The target is a nuclear transport factor 2 family protein from Sphingomonas.

Target sequence: MEDGMDGDLRAVIEEWHRVVNEGDVTVARTIVTDDVEVGGPRGSASGVDAFISWIESAGIHLEPVAWHPLPDAGVVVEQRASRPGGGRSAEQHPIPVVTLFKLRGDRIAGSWRFDTVREALVYPAAVQ

Starting minibinder: GEEEKEERRALLALMFRIMYLLDELAKYLDKHGNVEIPEAYVTLSGNTITVTISFRRKKRRRRR

Predicted starting complex, target first:
């Protein structure tokens, strides 16, 4: 149902997941725009440094499980989130989360995290 | 300079941690008590982080 997605756009977002999961901050600089916006409804920051700071502070593993393409180079991705070495006990159950992506060219111009697809679809960047 | 870059990175890291804490607070309040936070967000301007939290009583009181 979501198979009409542009293959190049998906490849960039898959690389985003690898970069985040592995903490590959060198490659991180190459997959986002200079003014990338990172955050969600609780706040956001702009810039490559914001993306790198988010990677370093999140401490999260994200596995993409469903893809929902949007107009104007947007995608809502459903993910399973887990935390390696989760404090006093290991994370036993991945939790569902969602990220809205917007691309400009072959780079990510924005990534915003939500709890549900519904929240992502009504976010201003999802509707333009 | 180098000090300004380090300060910005520290402020950004703090901003993202506050965003996570706001998410956890919202989840806690959804499950416990009779209030919610329909608007809770953080902004960074210069060297100042501002946190805004608005509280609202839930429509269903059985979760007090």
């Amino acid at each position: 149902m979501e198979d009409g997605m542009d293959g190049d756009l998906r490849a960039v977002i898959e690389e985003w997941h690898r970069v985040v999961n592995e903490g590959d901050v060198t490659v991180a600089r190459t997959i986002v725009t200079d003014d990338v916006e990172v955050g969600g409804p609780r706040g956001s920051a702009s810039g490559v440094d914001a993306f790198i700071s988010w990677i370093e502070s999140a401490g999260i593993h994200l596995e993409p499980v469903a893809w929902h393409p949007l107009p104007d180079a947007g995608v809502v991705v459903e993910q399973r989130a887990s935390r390696p070495g989760g404090g006093r006990s290991a994370e036993q159950h991945p939790i569902p989360v969602v990220t809205l992506f917007k691309l400009r060219g072959d780079r990510i111009a924005g990534s915003w995290r939500f709890d549900t697809v519904r929240e992502a679809l009504v976010y201003p960047a999802a509707v333009q | 300079g180098e000090e300004e870059k380090e300060e910005r990175r520290a402020l950004l890291a703090l901003m993202f941690r506050i965003m996570y804490l706001l998410d956890e607070l919202a989840k806690y309040l959804d499950k416990h008590g009779n209030v919610e936070i329909p608007e809770a967000y953080v902004t960074l301007s210069g060297n100042t982080i501002t946190v805004t939290i608005s509280f609202r009583r839930k429509k269903r009181r059985r979760r007090r």

All structures here are computed, so every binding outcome is a prediction rather than a measurement.

## Variant 1

What happens when the starting binder, our first reference, takes arginine 8 to serine, leucine 12 to lysine, alanine 13 to leucine and alanine 40 to aspartate?

Predicted binding is far weaker, with no reliable placement on the target. Binder Arg8 had hydrogen-bonded to target Ser46's backbone, and Leu12 lay against target Asp49 and Ala50. Disturbing either could be costly.

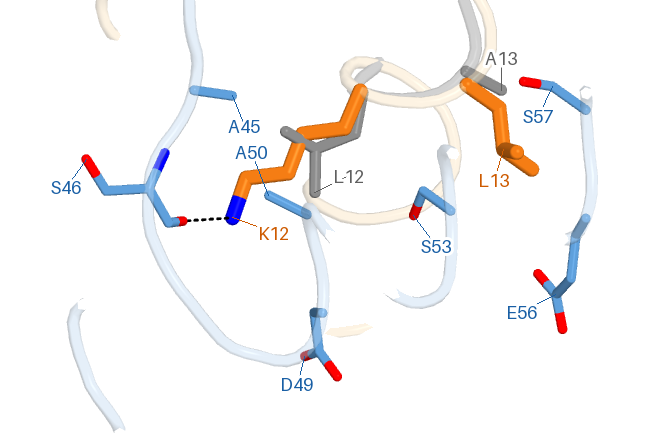
Leucine 12 to lysine and alanine 13 to leucine near target Asp49, Ala50 and Ser53, with old side chains gray, new ones orange and target residues blue. Dashes in these pictures mark polar contacts in a single prediction; the text follows the consensus of the predictions, so the two can differ.

## Variant 2

How does the starting design fare with methionine 19 to glutamate, tyrosine 20 to phenylalanine, isoleucine 37 to aspartate and serine 45 to lysine?

This variant comes out ahead in the prediction and becomes the reference. On the binder's helix, Met19 offered only packing, whereas Glu19 also hydrogen-bonds to target Arg42's backbone and forms a salt bridge with target Arg113. An acid plausibly suits this positive patch, though its effect is not isolated. The other new residues make little or no contact.

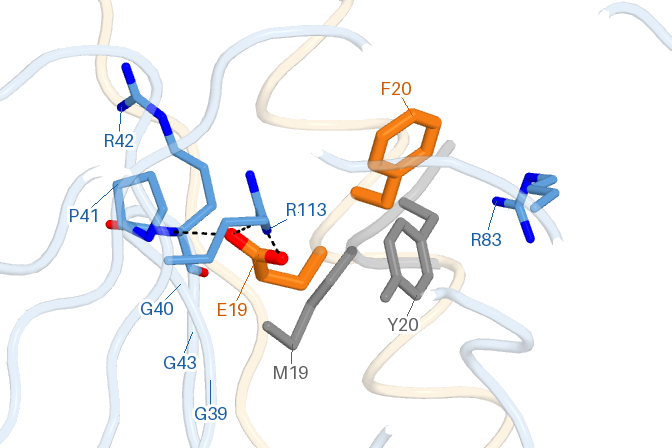
Methionine 19 to glutamate and tyrosine 20 to phenylalanine near target Arg42 and Arg113.

## Variant 3

What does methionine 15 to phenylalanine do alone?

Predicted binding is essentially unchanged, so the reference stays. The ring keeps methionine's contacts with target Ser44 and Ala45 and adds Gly43, without evident benefit.

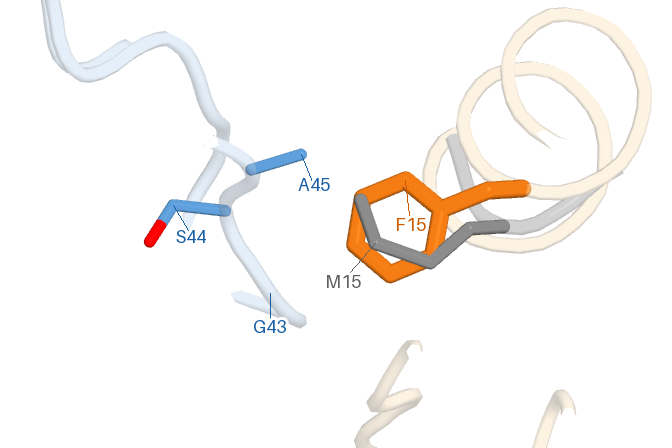
Methionine 15 to phenylalanine beside target Gly43, Ser44 and Ala45.

## Variant 4

What follows from arginine 8 to tyrosine, glutamate 19 to aspartate, phenylalanine 20 to valine and aspartate 23 to glutamate?

The predicted effect is strongly negative, leaving the binder's position uncertain. Binder Glu19 and Asp23 both paired with target Arg113, and their replacements keep the charge, so length may matter. Removing binder Arg8's salt bridge to target Asp49 could also contribute.

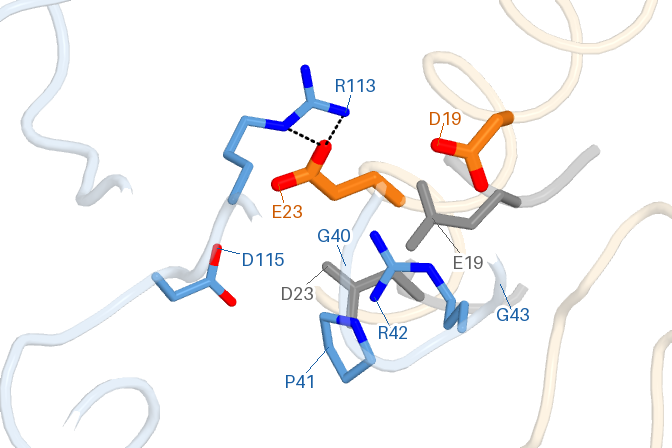
Glutamate 19 to aspartate and aspartate 23 to glutamate near target Arg42, Arg113 and Asp115.

## Variant 5

What about arginine 8 to lysine, glutamate 19 to proline, alanine 26 to leucine and glutamate 39 to glutamine?

The variant falls far behind in the prediction, and no dependable complex emerges. Proline is a natural suspect, since it removes the acid facing target Arg113 and tends to break helices.

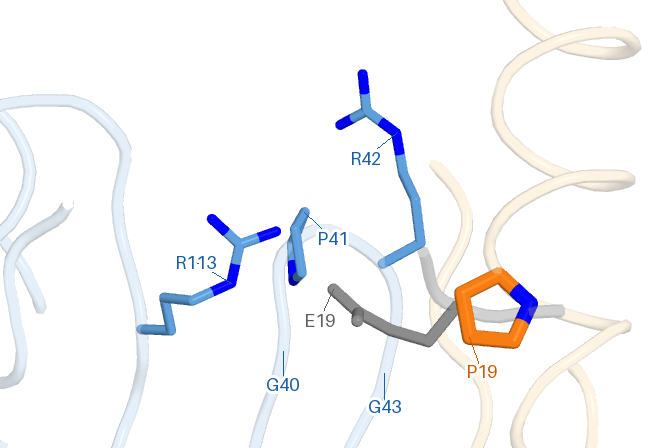
Glutamate 19 to proline near target Arg42 and Arg113.

## Variant 6

How do arginine 9 to lysine, leucine 12 to isoleucine, methionine 15 to alanine and glutamate 19 to methionine combine?

Predicted binding is weaker. Salt bridges from binder Arg9 to target Glu56 and from Glu19 to target Arg113 disappear, and little Ala15 has no lasting contact. The binder shifts and gains backbone hydrogen bonds to target Ser44, which apparently cannot compensate.

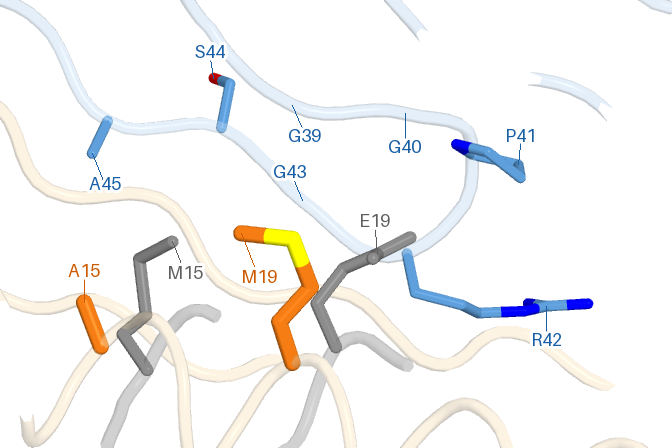
Glutamate 19 to methionine and methionine 15 to alanine along target Gly39 through Ala45.

## Variant 7

Where do leucine 12 to histidine, methionine 15 to leucine, glutamate 19 to lysine and alanine 26 to serine lead?

They give much weaker predicted binding and no trustworthy arrangement. Binder Lys19 would bring positive charge toward target Arg113, while His12 would put a polar ring where leucine met target Ala50. Either might be responsible.

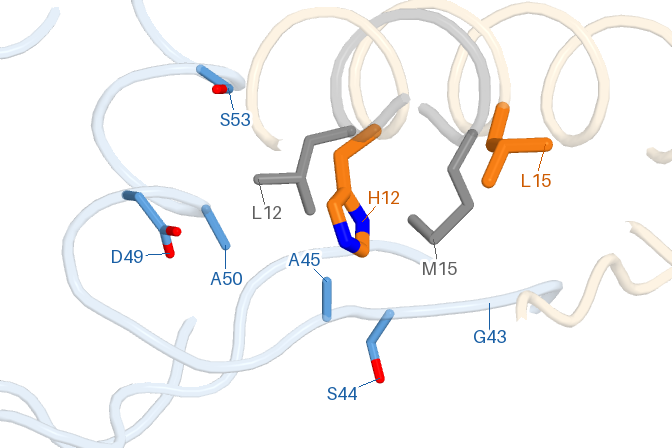
Leucine 12 to histidine and methionine 15 to leucine, overlaid on the reference pose near target Ala45 and Ala50.

## Variant 8

What is the effect of glutamate 19 to leucine, aspartate 23 to arginine, alanine 26 to glutamate and alanine 40 to glycine?

The predicted effect is negative. Binder Arg23 pairs with target Asp115, and Glu26 with target Arg42. However, both bridges to target Arg113 vanish, and Arg23 sits near the like-charged Arg42, which probably outweighs those gains.

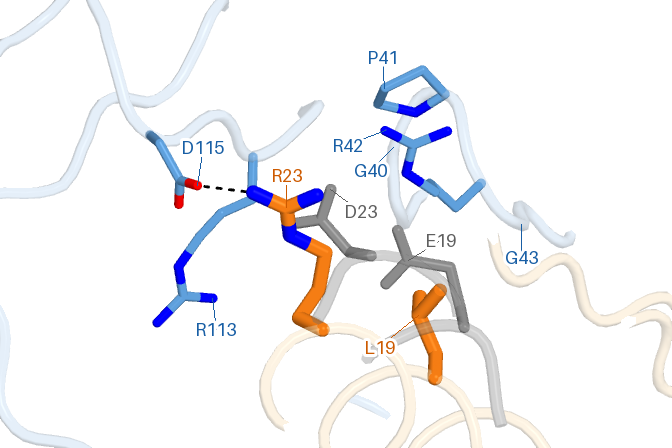
Glutamate 19 to leucine and aspartate 23 to arginine near target Arg42, Arg113 and Asp115.

## Variant 9

How does the binder respond to arginine 8 to histidine, lysine 27 to glutamate, alanine 40 to serine and tyrosine 41 to tryptophan?

It comes out far behind in the prediction. Binder Arg8 and Lys27 had paired with target Asp49 and Asp115, respectively. Losing those bridges may explain the drop, although binder Arg9 takes over at Asp49. On the binder's strand, Ser40 and Trp41 meet target Arg42 much as their predecessors did.

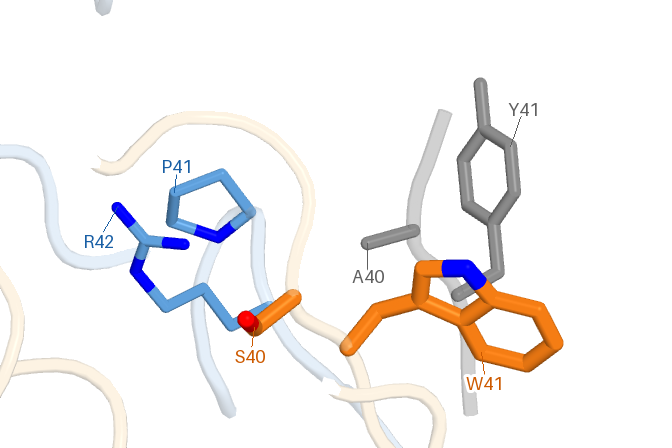
Tyrosine 41 to tryptophan and alanine 40 to serine beside target Pro41 and Arg42.

## Variant 10

What does the single substitution alanine 26 to valine do?

Predicted binding is stronger, and this becomes the reference. Alanine only grazed target Arg42, whereas the larger valine rests against it. Binder Asp23 now also lies against that arginine, and binder Glu39 forms a salt bridge with it. The added nonpolar bulk may steady Arg42 among its partners.

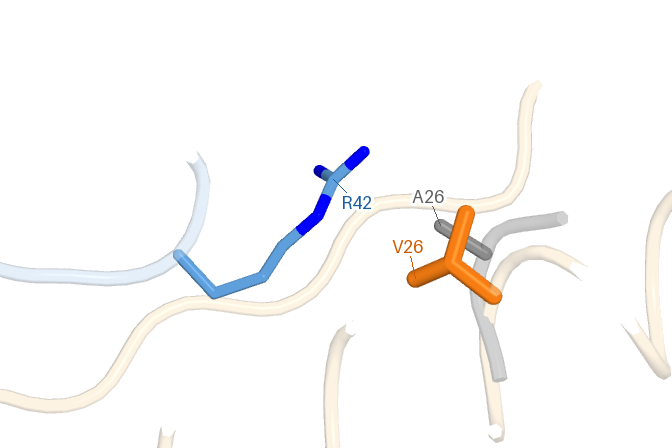
Alanine 26 to valine beside target Arg42.

## Variant 11

What comes of glutamate 19 to asparagine, leucine 22 to methionine, lysine 27 to arginine and glutamate 39 to lysine?

The predicted effect is sharply negative. Binder Asn19 lacks glutamate's bonds to target Arg42 and Arg113, Met22 only brushes the Arg42 that leucine pressed against, and Lys39 loses the bridge to it. This loosening seems to outweigh binder Phe20's new packing on target Trp54, Ala58 and Arg113.

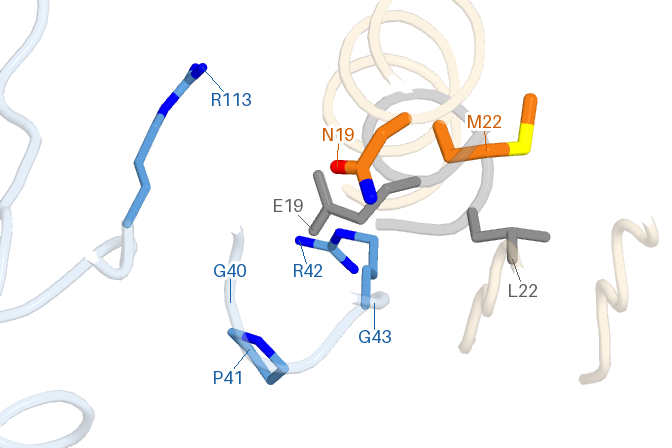
Glutamate 19 to asparagine and leucine 22 to methionine near target Arg42 and Arg113.

## Variant 12

How about leucine 12 to glutamine, phenylalanine 16 to tyrosine, glutamate 19 to aspartate and glutamate 39 to valine?

Predicted binding is far weaker, with no convincing docked structure. Binder Phe16 sat among target Val38, Ala50, Ser53 and Trp54, a largely nonpolar patch that may not accept a hydroxyl. Shortening binder Glu19 and removing Glu39 could also disrupt their salt bridges.

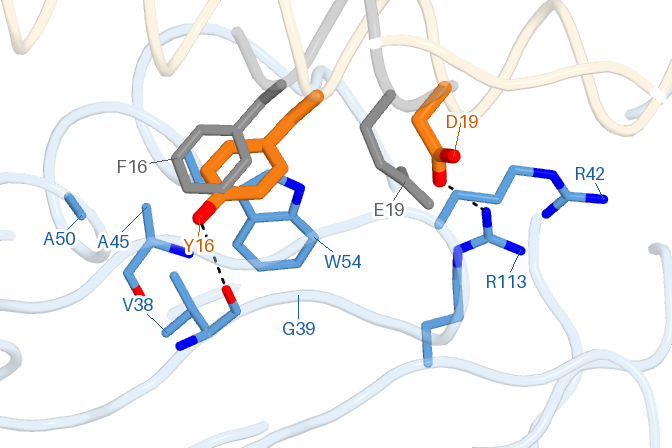
Phenylalanine 16 to tyrosine and glutamate 19 to aspartate near target Val38, Trp54 and Arg113.

## Variant 13

What results from arginine 8 to aspartate, leucine 12 to histidine, phenylalanine 20 to tryptophan and aspartate 23 to phenylalanine?

This set lands far behind in the prediction and cannot be placed reliably. Binder Asp8 might repel target Asp49, arginine's former partner, and Phe23 cannot replace aspartate's bridges to target Arg42 and Arg113.

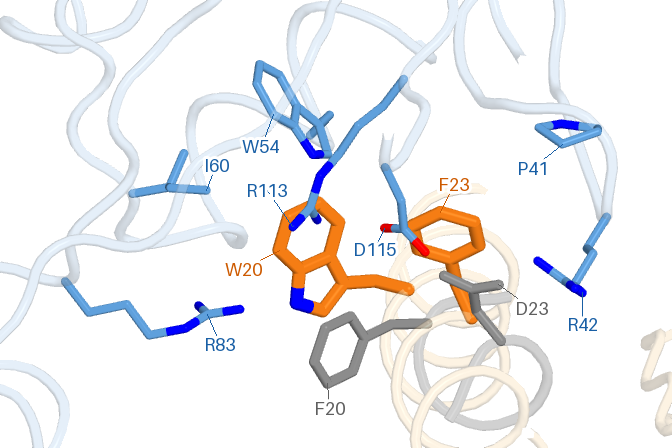
Aspartate 23 to phenylalanine and phenylalanine 20 to tryptophan near target Arg42, Trp54 and Arg113.

## Variant 14

How do glutamate 7 to arginine, leucine 12 to glutamate, arginine 57 to proline and lysine 59 to arginine fare?

Together they weaken predicted binding. Of these binder positions, only 12 steadily touches the target. Leucine covered target Asp49, Ala50 and Ser53, but glutamate keeps only Ala50, and binder Arg8 loses its bridge to Asp49. An acid probably sits poorly beside that aspartate.

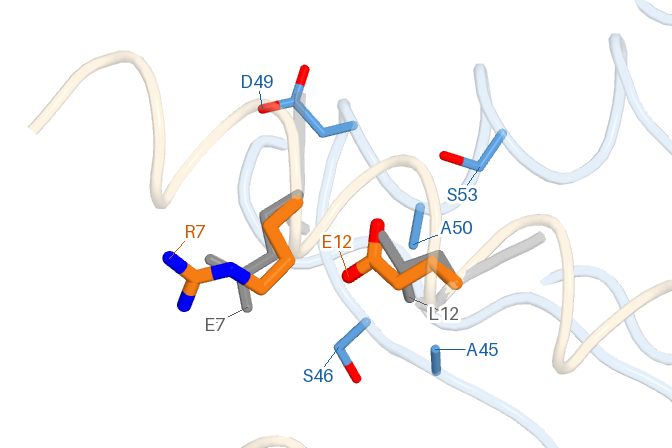
Leucine 12 to glutamate and glutamate 7 to arginine, with target Asp49, Ala50 and Ser53.

## Variant 15

What happens with alanine 13 to glycine, methionine 15 to phenylalanine, phenylalanine 20 to tyrosine and alanine 40 to glycine?

The predicted effect is positive, and all four enter the reference. Binder Phe15 adds contact with target Gly43, while the other three positions still only skim the target. Binder Asp23 reaches target Pro41, and Lys27 pairs with target Glu119, though Asp23 also nears that acid. Phe15 alone was neutral earlier, so no single substitution can take the credit.

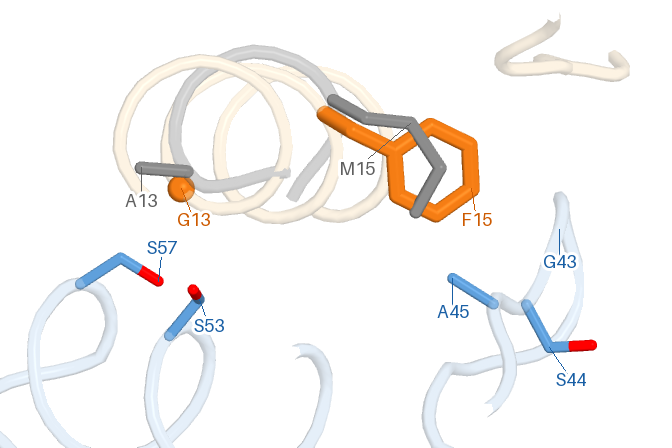
Methionine 15 to phenylalanine and alanine 13 to glycine near target Gly43, Ala45 and Ser53.

## Variant 16

What do phenylalanine 15 to glutamine, phenylalanine 16 to methionine, tyrosine 20 to phenylalanine and tyrosine 41 to leucine produce?

Predicted binding becomes much weaker. Binder Met16 loses the ring's contacts with target Gly39 and Ser53, and Leu41 scarcely reaches target Arg42, where tyrosine had rested. Gln15 trades packing for a hydrogen bond to target Ser44's backbone. The loss of broad aromatic surfaces is a plausible cause.

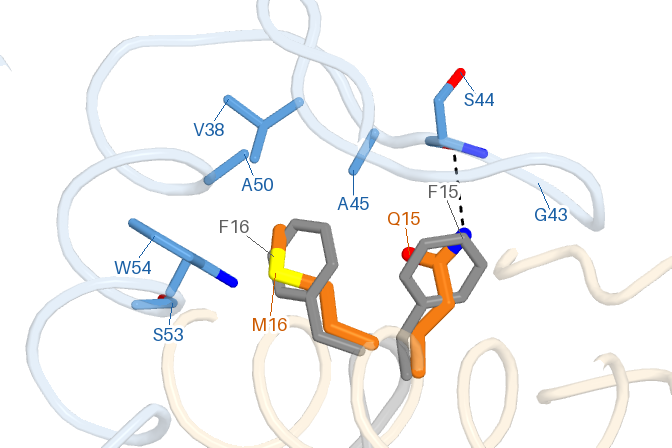
Phenylalanine 16 to methionine and phenylalanine 15 to glutamine near target Val38, Ser44 and Trp54.

## Variant 17

Where do leucine 12 to isoleucine, phenylalanine 16 to tyrosine, leucine 22 to arginine and valine 26 to phenylalanine leave the binder?

It comes out far behind in the prediction, without a credible bound position. Binder Leu22 and Val26 both lay against target Arg42, which Arg22 could repel and Phe26 could crowd. Binder Tyr16 may again suit its nonpolar patch poorly.

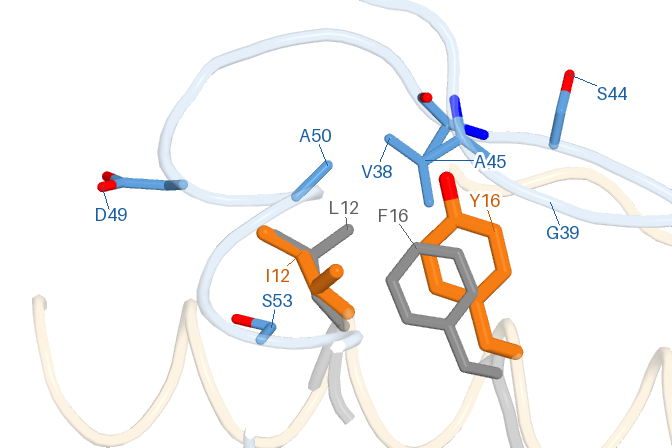
Phenylalanine 16 to tyrosine and leucine 12 to isoleucine, overlaid on the reference pose near target Val38, Ala50 and Ser53.

## What the target wants

Variant 15 is the best design overall, carrying the changes from variants 2 and 10 but with Tyr20 restored. Its modeled interface is confident, and its predicted binding is far stronger than the starting design's.

Final sequence: GEEEKEERRALLGLFFRIEYLLDELVKYLDKHGNVEDPEGYVTLKGNTITVTISFRRKKRRRRR

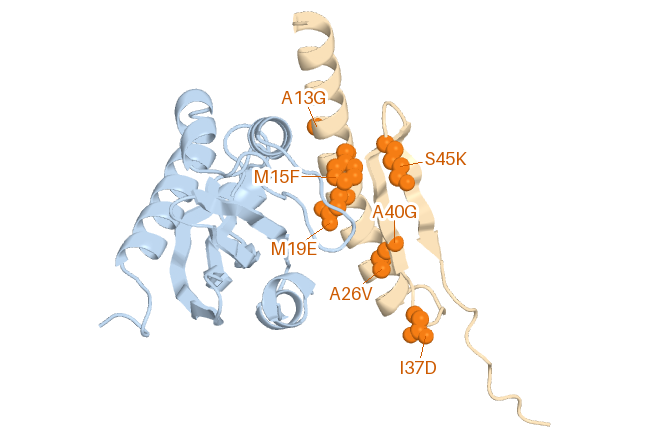
The final complex, with the target pale blue, the binder pale orange and side chains that differ from the start as orange spheres.

The predictions favor a binder that surrounds target Arg42. Binder Leu22, Val26 and Tyr41 supply nonpolar and aromatic packing, Asp23 and Glu39 supply negative charge, and Val42 adds a backbone hydrogen bond. Glutamate at binder position 19 links Arg42's backbone with target Arg113, which Asp23 also engages. Every variant replacing Glu19 falls behind in the prediction, though always alongside other substitutions. Only Val26 shows a predicted gain in isolation.

Elsewhere on the binder's helix, the predictions favor leucine at 12 against target Ala50, phenylalanine at 16 against target Val38 and Trp54, and a positive residue at 27 near target Asp115 and Glu119. Position 15 accepts methionine or phenylalanine, and Arg8 seems worth keeping, although its contacts vary. They disfavor combinations that put polar groups at binder positions 12 or 16, strip aromatic packing, or shorten, remove or reverse the acids facing the target's arginines.